Scientist: The target is the quinol monooxygenase YgiN from Streptomycetaceae, possibly just one domain of it, and the binder is an antibody Fv.

Target sequence: MPLTVVARFEAGPGQEDRLRTELEAMIEPSVDEPGCLAYELYVDPNRPGRMAVVEEWTCRPAFERHAAGAYRRRVADLLAGPVTVQYLTES

Starting binder: VH: QVQLQQWGAGLLKPSETLSLTCAVYGGSLGNHWWSWIRQPPGKGLEWIGEIHVDGIANYNPSLKSRVTMSVDTSKNQFSLKVSSVTAADTAVYFCARRLLLYFHFDVWGKGTTVTVSS VL: QSVLTQPPSASGTPGQRVSISCSGSSSNIELNFVWWYQQLPGTAPKLLIFDDDERPSGVPDRFSGSKSGTSASLAISGLRSEDEADYYCAASDFSLNAVVFGTGTKVTVL

Backbone model:
């Protein structure tokens, strides 16, 4: 069942540019991951340390692999707090 | 430290509905997935499904037609129902948390034995 | 229904190394992280390995995991009597959109 995810990131103090660079670098590889249907990065213009990725995946396991590899492993140390994840599904 | 306590009726007749509840202590339901897993006597583990606090659920395809799960955020609880039970549903049923971003089961309930008799 | 295949049993004497295989497919083990659970008699499973080869805090380093292609392995070095338990591999499965468990391996310490 296809899955839409909004992942929200807040950079730790002084980590805004590093976080943005890491998330931008993820776009092309993420689009090529098995099960990825959409992967778009958004930056809050009023709070540049706040970013979101709007994602669409063919199934939950595809998102799980991505999130554990990318969000937990690559960017967790750049964040002020944990990634927040909002799941949306089609019925 | 998060702990799970589970309860429900342990003896059922065929065609009845199995109903189990799991309460979360030491934390909130939060943004994790909350799962039910069962283990028939002398056999292995079978994932039944999972539910999120937003009410979104995923079920094992082999069981999907008979399974529903629900969340009660006011009580910090989640529940399992399995309709039209048969002897094949006899098992120990565990509730468990699937930890956000790790997706493994990190906290488990102690299990509830459910027996479906004739 | 697809499950991950494990040998039904394994045994060793104290101090020996025991390995448990877990055979799956491209839709589970190859594409997704593998987890290992230890289940002592009469208890709920306990996480032993996550992310194919990582140990949670408190799990001794004599437990190790590995993965190659569609197969994974758990190794127990320096076998101890307290390691006598059932062991299950697990992974998410793309085709089923579900979590799948291995068939289980009973480890006996001789």

Where does the antibody sit?

Colleague: It covers a helical stretch of the target, roughly R60 to R72, and a neighbouring strand around V85 and Y87. Binder residues carry a VH or VL label, target residues carry none, and numbering runs sequentially along each chain. All structures here are computed, and every outcome comes from comparing predicted interfaces, with nothing measured. Each variant is built on the best design so far, called the reference.

Scientist: Is VL D93E predicted to give the target a stronger partner than the starting design?

Colleague: No, a weaker one is predicted, so the start remains the reference. VL D93, in CDR-L3, only grazes P61. With glutamate, the antibody cannot be placed reliably on the target, so there are no trustworthy contacts to explain the decline.

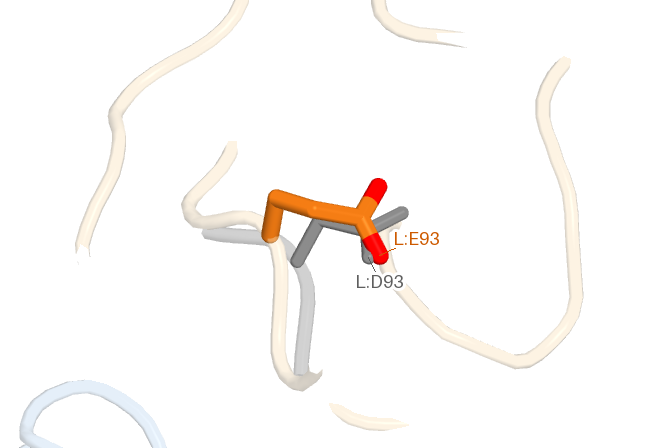
The VL D93E site, with no target residue near enough to draw; close-ups show the old side chain in gray, the new one in orange and any target residues in blue. Throughout, dashed lines are the polar contacts of just the one model drawn; some don't hold up in repeat predictions, and the text doesn't count them.

Scientist: Where does VH L100F stand relative to the reference?

Colleague: Far ahead in predicted binding, and it becomes the new reference. Leucine at this CDR-H3 position rests against V85, whereas phenylalanine reaches both V83 and V85. A broad aromatic side chain probably covers this hydrophobic patch better. Elsewhere, VH N58 settles against R60 and VH F103 against A68, although VL S92 loses its hydrogen bond to E64.

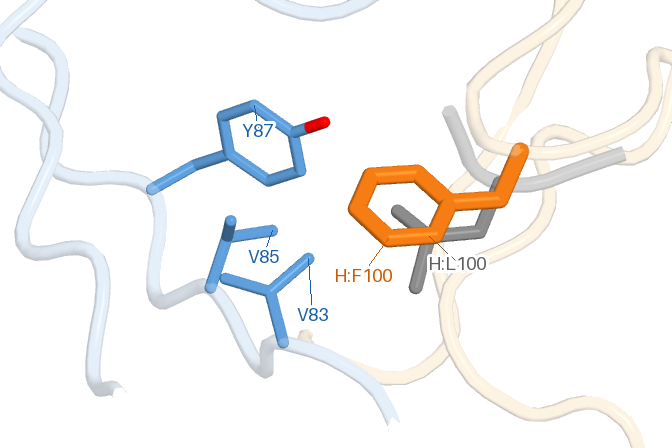
VH L100F beside target residues V83, V85 and Y87.

Scientist: Would leaving out VH L101E mean missing a better predicted binder?

Colleague: No, predicted binding declines, so leucine stays. VH L101 lies against A67, R72 and V83, and its backbone hydrogen-bonds to R72. Glutamate only brushes A68, Y71 and R72, forming no salt bridge despite the nearby arginine. Its neighbour VH F100 also trades V83 for F63 and Y71. The likely lesson is that this spot suits nonpolar contact better than an added charge.

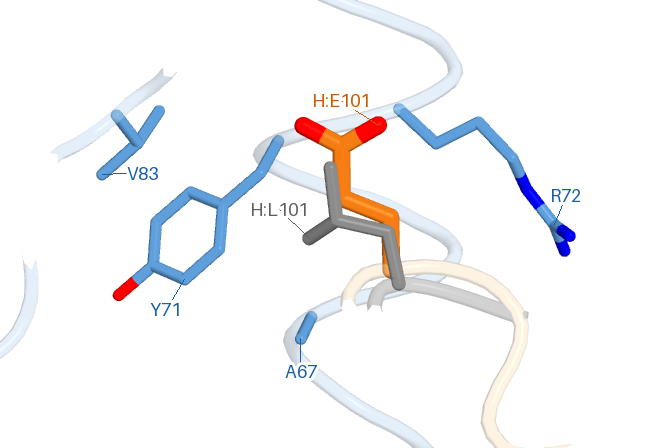
VH L101E with target residues A67, Y71, R72 and V83.

Scientist: Suppose VH N58F were present. Would the antibody be expected to become a poorer binder?

Colleague: No, it is modelled as a better one, and the replacement joins VH L100F in the reference. The CDR-H2 asparagine both touches R60 and hydrogen-bonds to it. Phenylalanine keeps the contact without the bond, while VH N31 gains contact with T84 and V85, including a hydrogen bond to the V85 backbone. The benefit may come partly from that adjustment along the strand, since the local contacts alone don't explain it.

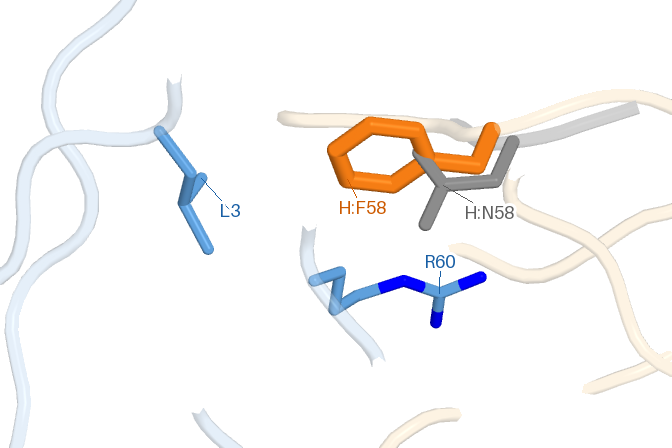
VH N58F near target residues L3 and R60.

Scientist: Is VL F94D predicted to bind less well than the reference?

Colleague: No, better binding is expected, and this replacement is carried forward too. Phenylalanine in CDR-L3 sits against C59, P61 and A62. Aspartate retains C59 and forms a salt bridge with R65, suggesting that pairing with this arginine is worth more than the ring's coverage. Other contacts move as well: VH W33 gains a hydrogen bond to E64, VH H52 meets V85 and VH L101 meets Y71, while VH F100 leaves V83 and VL L31 loses its backbone bond to R65.

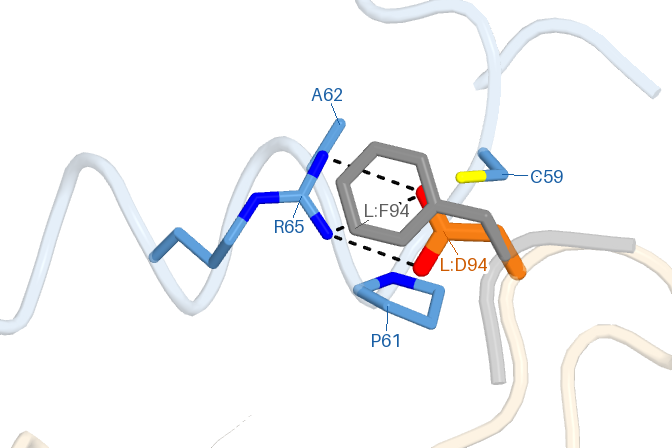
VL F94D among target residues C59, P61, A62 and R65.

Scientist: Is VH F100W expected to make the antibody a stronger partner?

Colleague: No, an equivalent one is predicted, so phenylalanine stays. Tryptophan keeps the V85 contact and extends to F63 and Y71. Either aromatic residue seems to serve this patch, and touching more of the target brings no clear advantage.

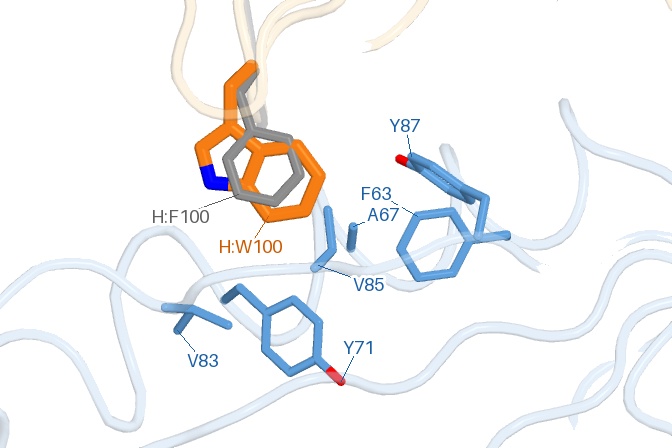
VH F100W with target residues including F63, Y71, V83 and V85.

Scientist: How does VH F58P compare with the reference?

Colleague: Level with it in computed binding, so it isn't adopted. Proline lies against R60 as phenylalanine does, although VH W33 loses its hydrogen bond to E64 and VH E50 fits less closely against R60. Apparently this position doesn't require an aromatic ring.

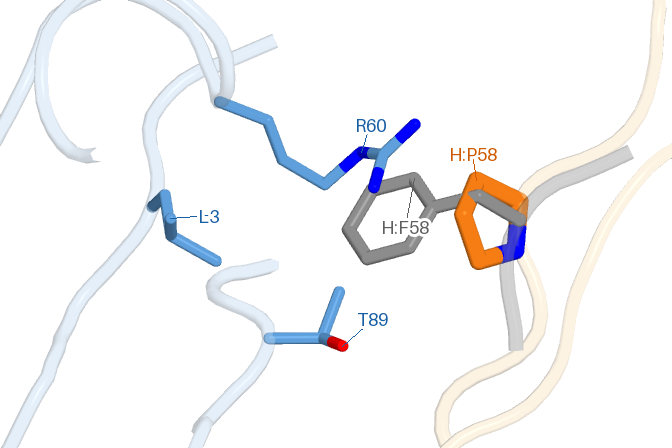
VH F58P beside target residues L3, R60 and T89.

Scientist: If I drop VL N97D from the panel, do I miss a variant expected to bind better?

Colleague: No, it is predicted to bind about the same, and the reference stands. Both residues at this CDR-L3 position hydrogen-bond to the R60 backbone, and aspartate also touches C59. A side-chain oxygen can accept such a bond whether it belongs to an amide or an acid, which may explain the tolerance.

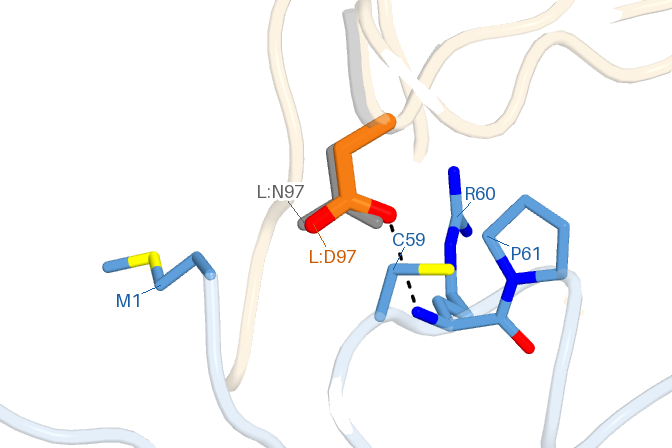
VL N97D with target residues M1, C59, R60 and P61.

Scientist: With VL S92L in place, would this be a poorer predicted binder?

Colleague: No, it is modelled as about equally good, and serine is retained. Serine in CDR-L3 contacts P61, and leucine reaches E64 as well. Meanwhile VH F103 exchanges A67 for R65 and A68. There seems to be room for a larger side chain, but little reward for filling it.

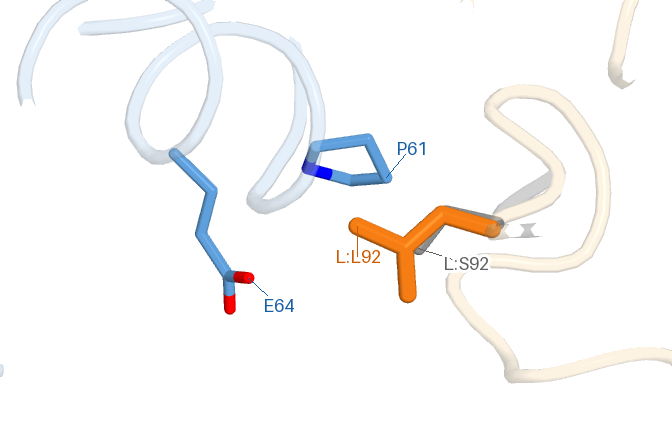
VL S92L next to target residues P61 and E64.

Scientist: Would VH F103G be predicted to bind less well than the reference?

Colleague: Yes, far weaker binding is predicted, so phenylalanine stays. Its ring, in CDR-H3, rests on the helix at E64 and A67. Glycine has no side chain and makes no lasting contact. The antibody shifts on the target, losing the VH W33 hydrogen bond to E64 and the contacts of VH H52 with V85 and VH I56 with Y87. The ring plausibly braces the wider interface, though glycine's flexibility could also unsettle the loop.

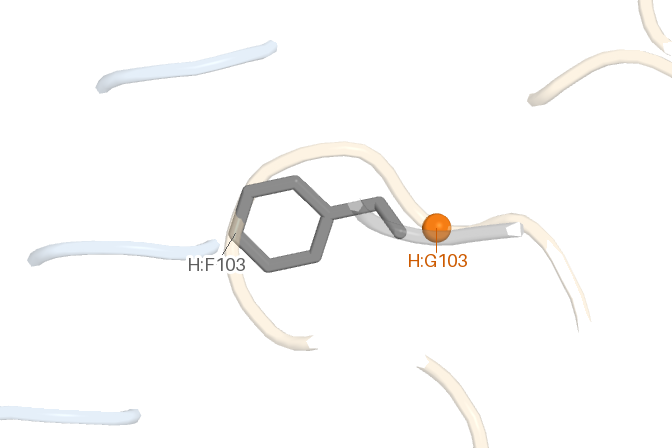
VH F103G, with the old binder overlaid on the new pose and no target residue near enough to draw.

Scientist: Is the VH F58Y variant modelled as a stronger partner for the target?

Colleague: No, the prediction is an equivalent one, leaving the reference unchanged. Tyrosine leans on R60 just as phenylalanine does, and its extra hydroxyl picks up no hydrogen bond to the target.

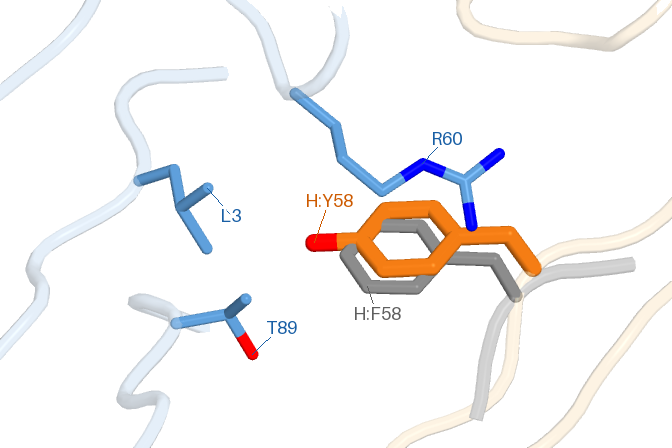
VH F58Y with target residues L3, R60 and T89.

Scientist: Where does VH N31T fall against the reference?

Colleague: Level in predicted binding, so asparagine remains. This CDR-H1 residue touches T84 and V85 and hydrogen-bonds to the backbone of V83 and V85. Threonine preserves the contact but not the bonds, and VH H52 slips away from V85. Those hydrogen bonds therefore look dispensable, perhaps because they largely take the place of bonds to water.

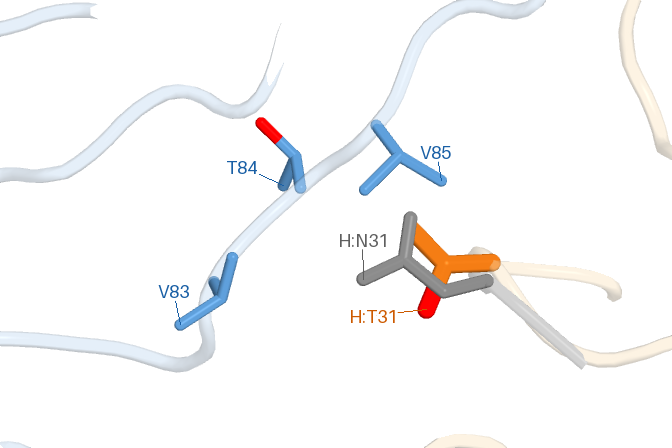
VH N31T alongside target residues V83, T84 and V85.

Scientist: Would skipping VL D93N cost me a gain in predicted binding?

Colleague: No, computed binding is about the same, and aspartate stays. Both residues merely skim P61. Since similarly sized asparagine is tolerated and longer glutamate fares worse, size may matter more than charge here, though the uncertain glutamate structure makes that tentative.

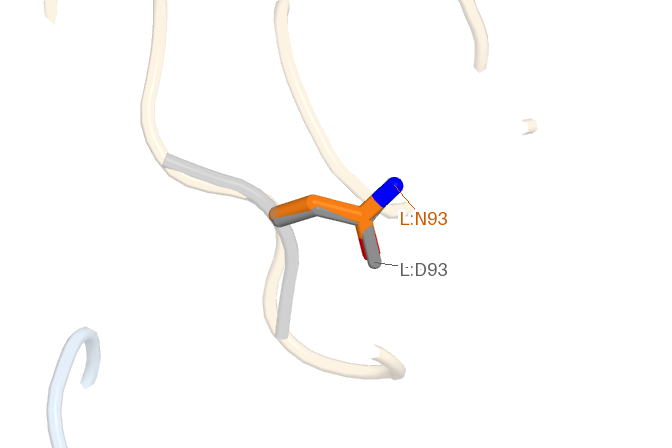
The VL D93N site, with no target residue within drawing range.

Scientist: Suppose the antibody carried VH F58T. Would it be expected to bind more poorly?

Colleague: No, it is predicted to do about as well, and the reference holds. Threonine offers R60 a hydrogen bond in place of the ring contact. VH W33 switches its hydrogen bond from E64 to Y87, VH F100 and VH L101 gain V83, and VH N31 and VH H52 no longer lie against V85. So phenylalanine, proline, tyrosine and threonine perform alike. The contacts don't reveal why asparagine, which also bonds to R60, trails phenylalanine.

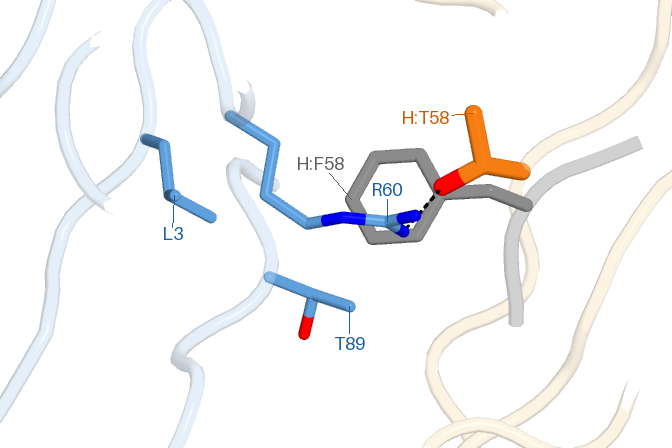
VH F58T near target residues L3, R60 and T89.

Scientist: Is weaker binding predicted for VL F33Y?

Colleague: No, comparable binding is expected, so it isn't carried forward. The CDR-L1 phenylalanine has only glancing contact with A68 and R72. Tyrosine hydrogen-bonds to R73, VL D51 gains a salt bridge to that same arginine, and VH F100 reaches V83. The cost of removing water from the polar groups may offset these additions.

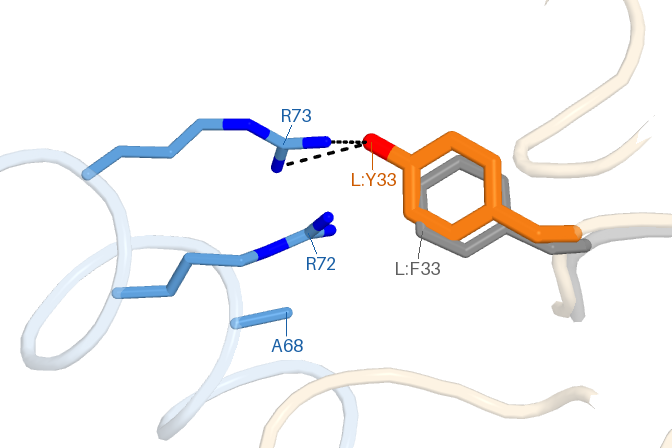
VL F33Y beside target residues A68, R72 and R73.

Scientist: Is the VL D94E variant predicted to be a stronger partner than the reference?

Colleague: No, it is modelled as equivalent, and aspartate is kept. Glutamate preserves the C59 contact and the R65 salt bridge and also touches P61, while VL F33 moves against A68. That fits the idea that negative charge matters more here than side-chain length.

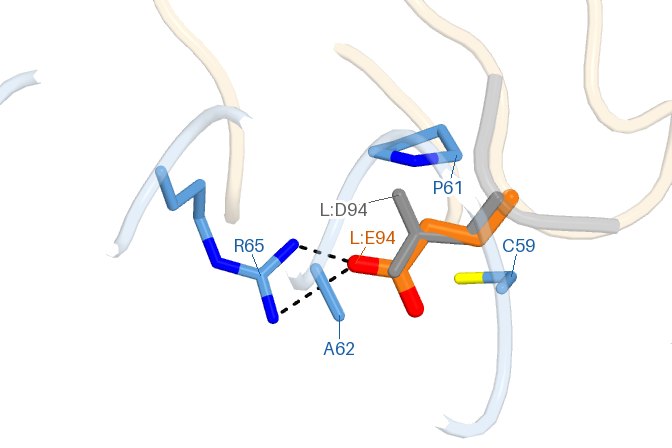
VL D94E with target residues C59, P61, A62 and R65.

Scientist: Where does VH D54K stand in computed binding to the target?

Colleague: Level with the reference by prediction, so nothing changes. The CDR-H2 aspartate hydrogen-bonds to the Y87 backbone, whereas lysine finds no consistent partner. VH N31 loses its hold on T84 and V85, but VH W33 bonds to Y87, and VH F100 and VH L101 reach V83. These gains and losses may roughly cancel.

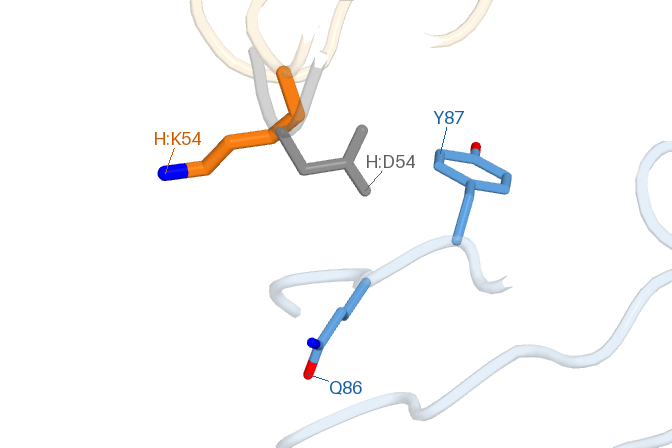
VH D54K next to target residues Q86 and Y87.

Scientist: Which design ranks best overall?

Colleague: The one carrying VH L100F/N58F and VL F94D. It is predicted to bind far better than the start, and its interface is modelled with confidence.

Final binder: VH: QVQLQQWGAGLLKPSETLSLTCAVYGGSLGNHWWSWIRQPPGKGLEWIGEIHVDGIAFYNPSLKSRVTMSVDTSKNQFSLKVSSVTAADTAVYFCARRLFLYFHFDVWGKGTTVTVSS VL: QSVLTQPPSASGTPGQRVSISCSGSSSNIELNFVWWYQQLPGTAPKLLIFDDDERPSGVPDRFSGSKSGTSASLAISGLRSEDEADYYCAASDDSLNAVVFGTGTKVTVL

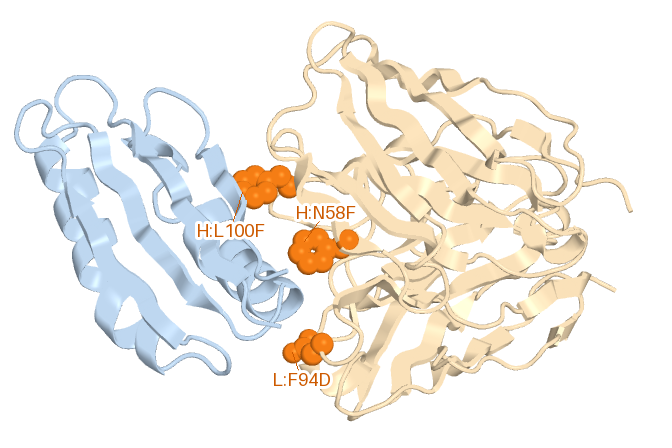
The whole final complex, with the target in pale blue, the binder in pale orange and the side chains that differ from the start as orange spheres.

Scientist: What does this target want from a binder, then?

Colleague: The predictions favor a hydrophobic CDR-H3: an aromatic residue at VH 100 over V85, leucine at VH 101 against A67, Y71 and R72, and phenylalanine at VH 103 on E64 and A67. They also favor an acidic residue at VL 94 to pair with R65. Beside R60, VH 58 does better with phenylalanine than asparagine, but accepts tyrosine, proline or threonine about equally.

Around these, the modelled interface places VH W33 against R60 and Y87, with salt bridges from VH E50 to R60, VH R98 to E64 and VL D51 to R72, though no variant tests those positions. The predictions argue against removing the VH 103 ring, putting glutamate at VH 101 or, with less structural certainty, lengthening VL 93 to glutamate. Extra contacts at VL 33 or VL 92 bring no clear predicted gain.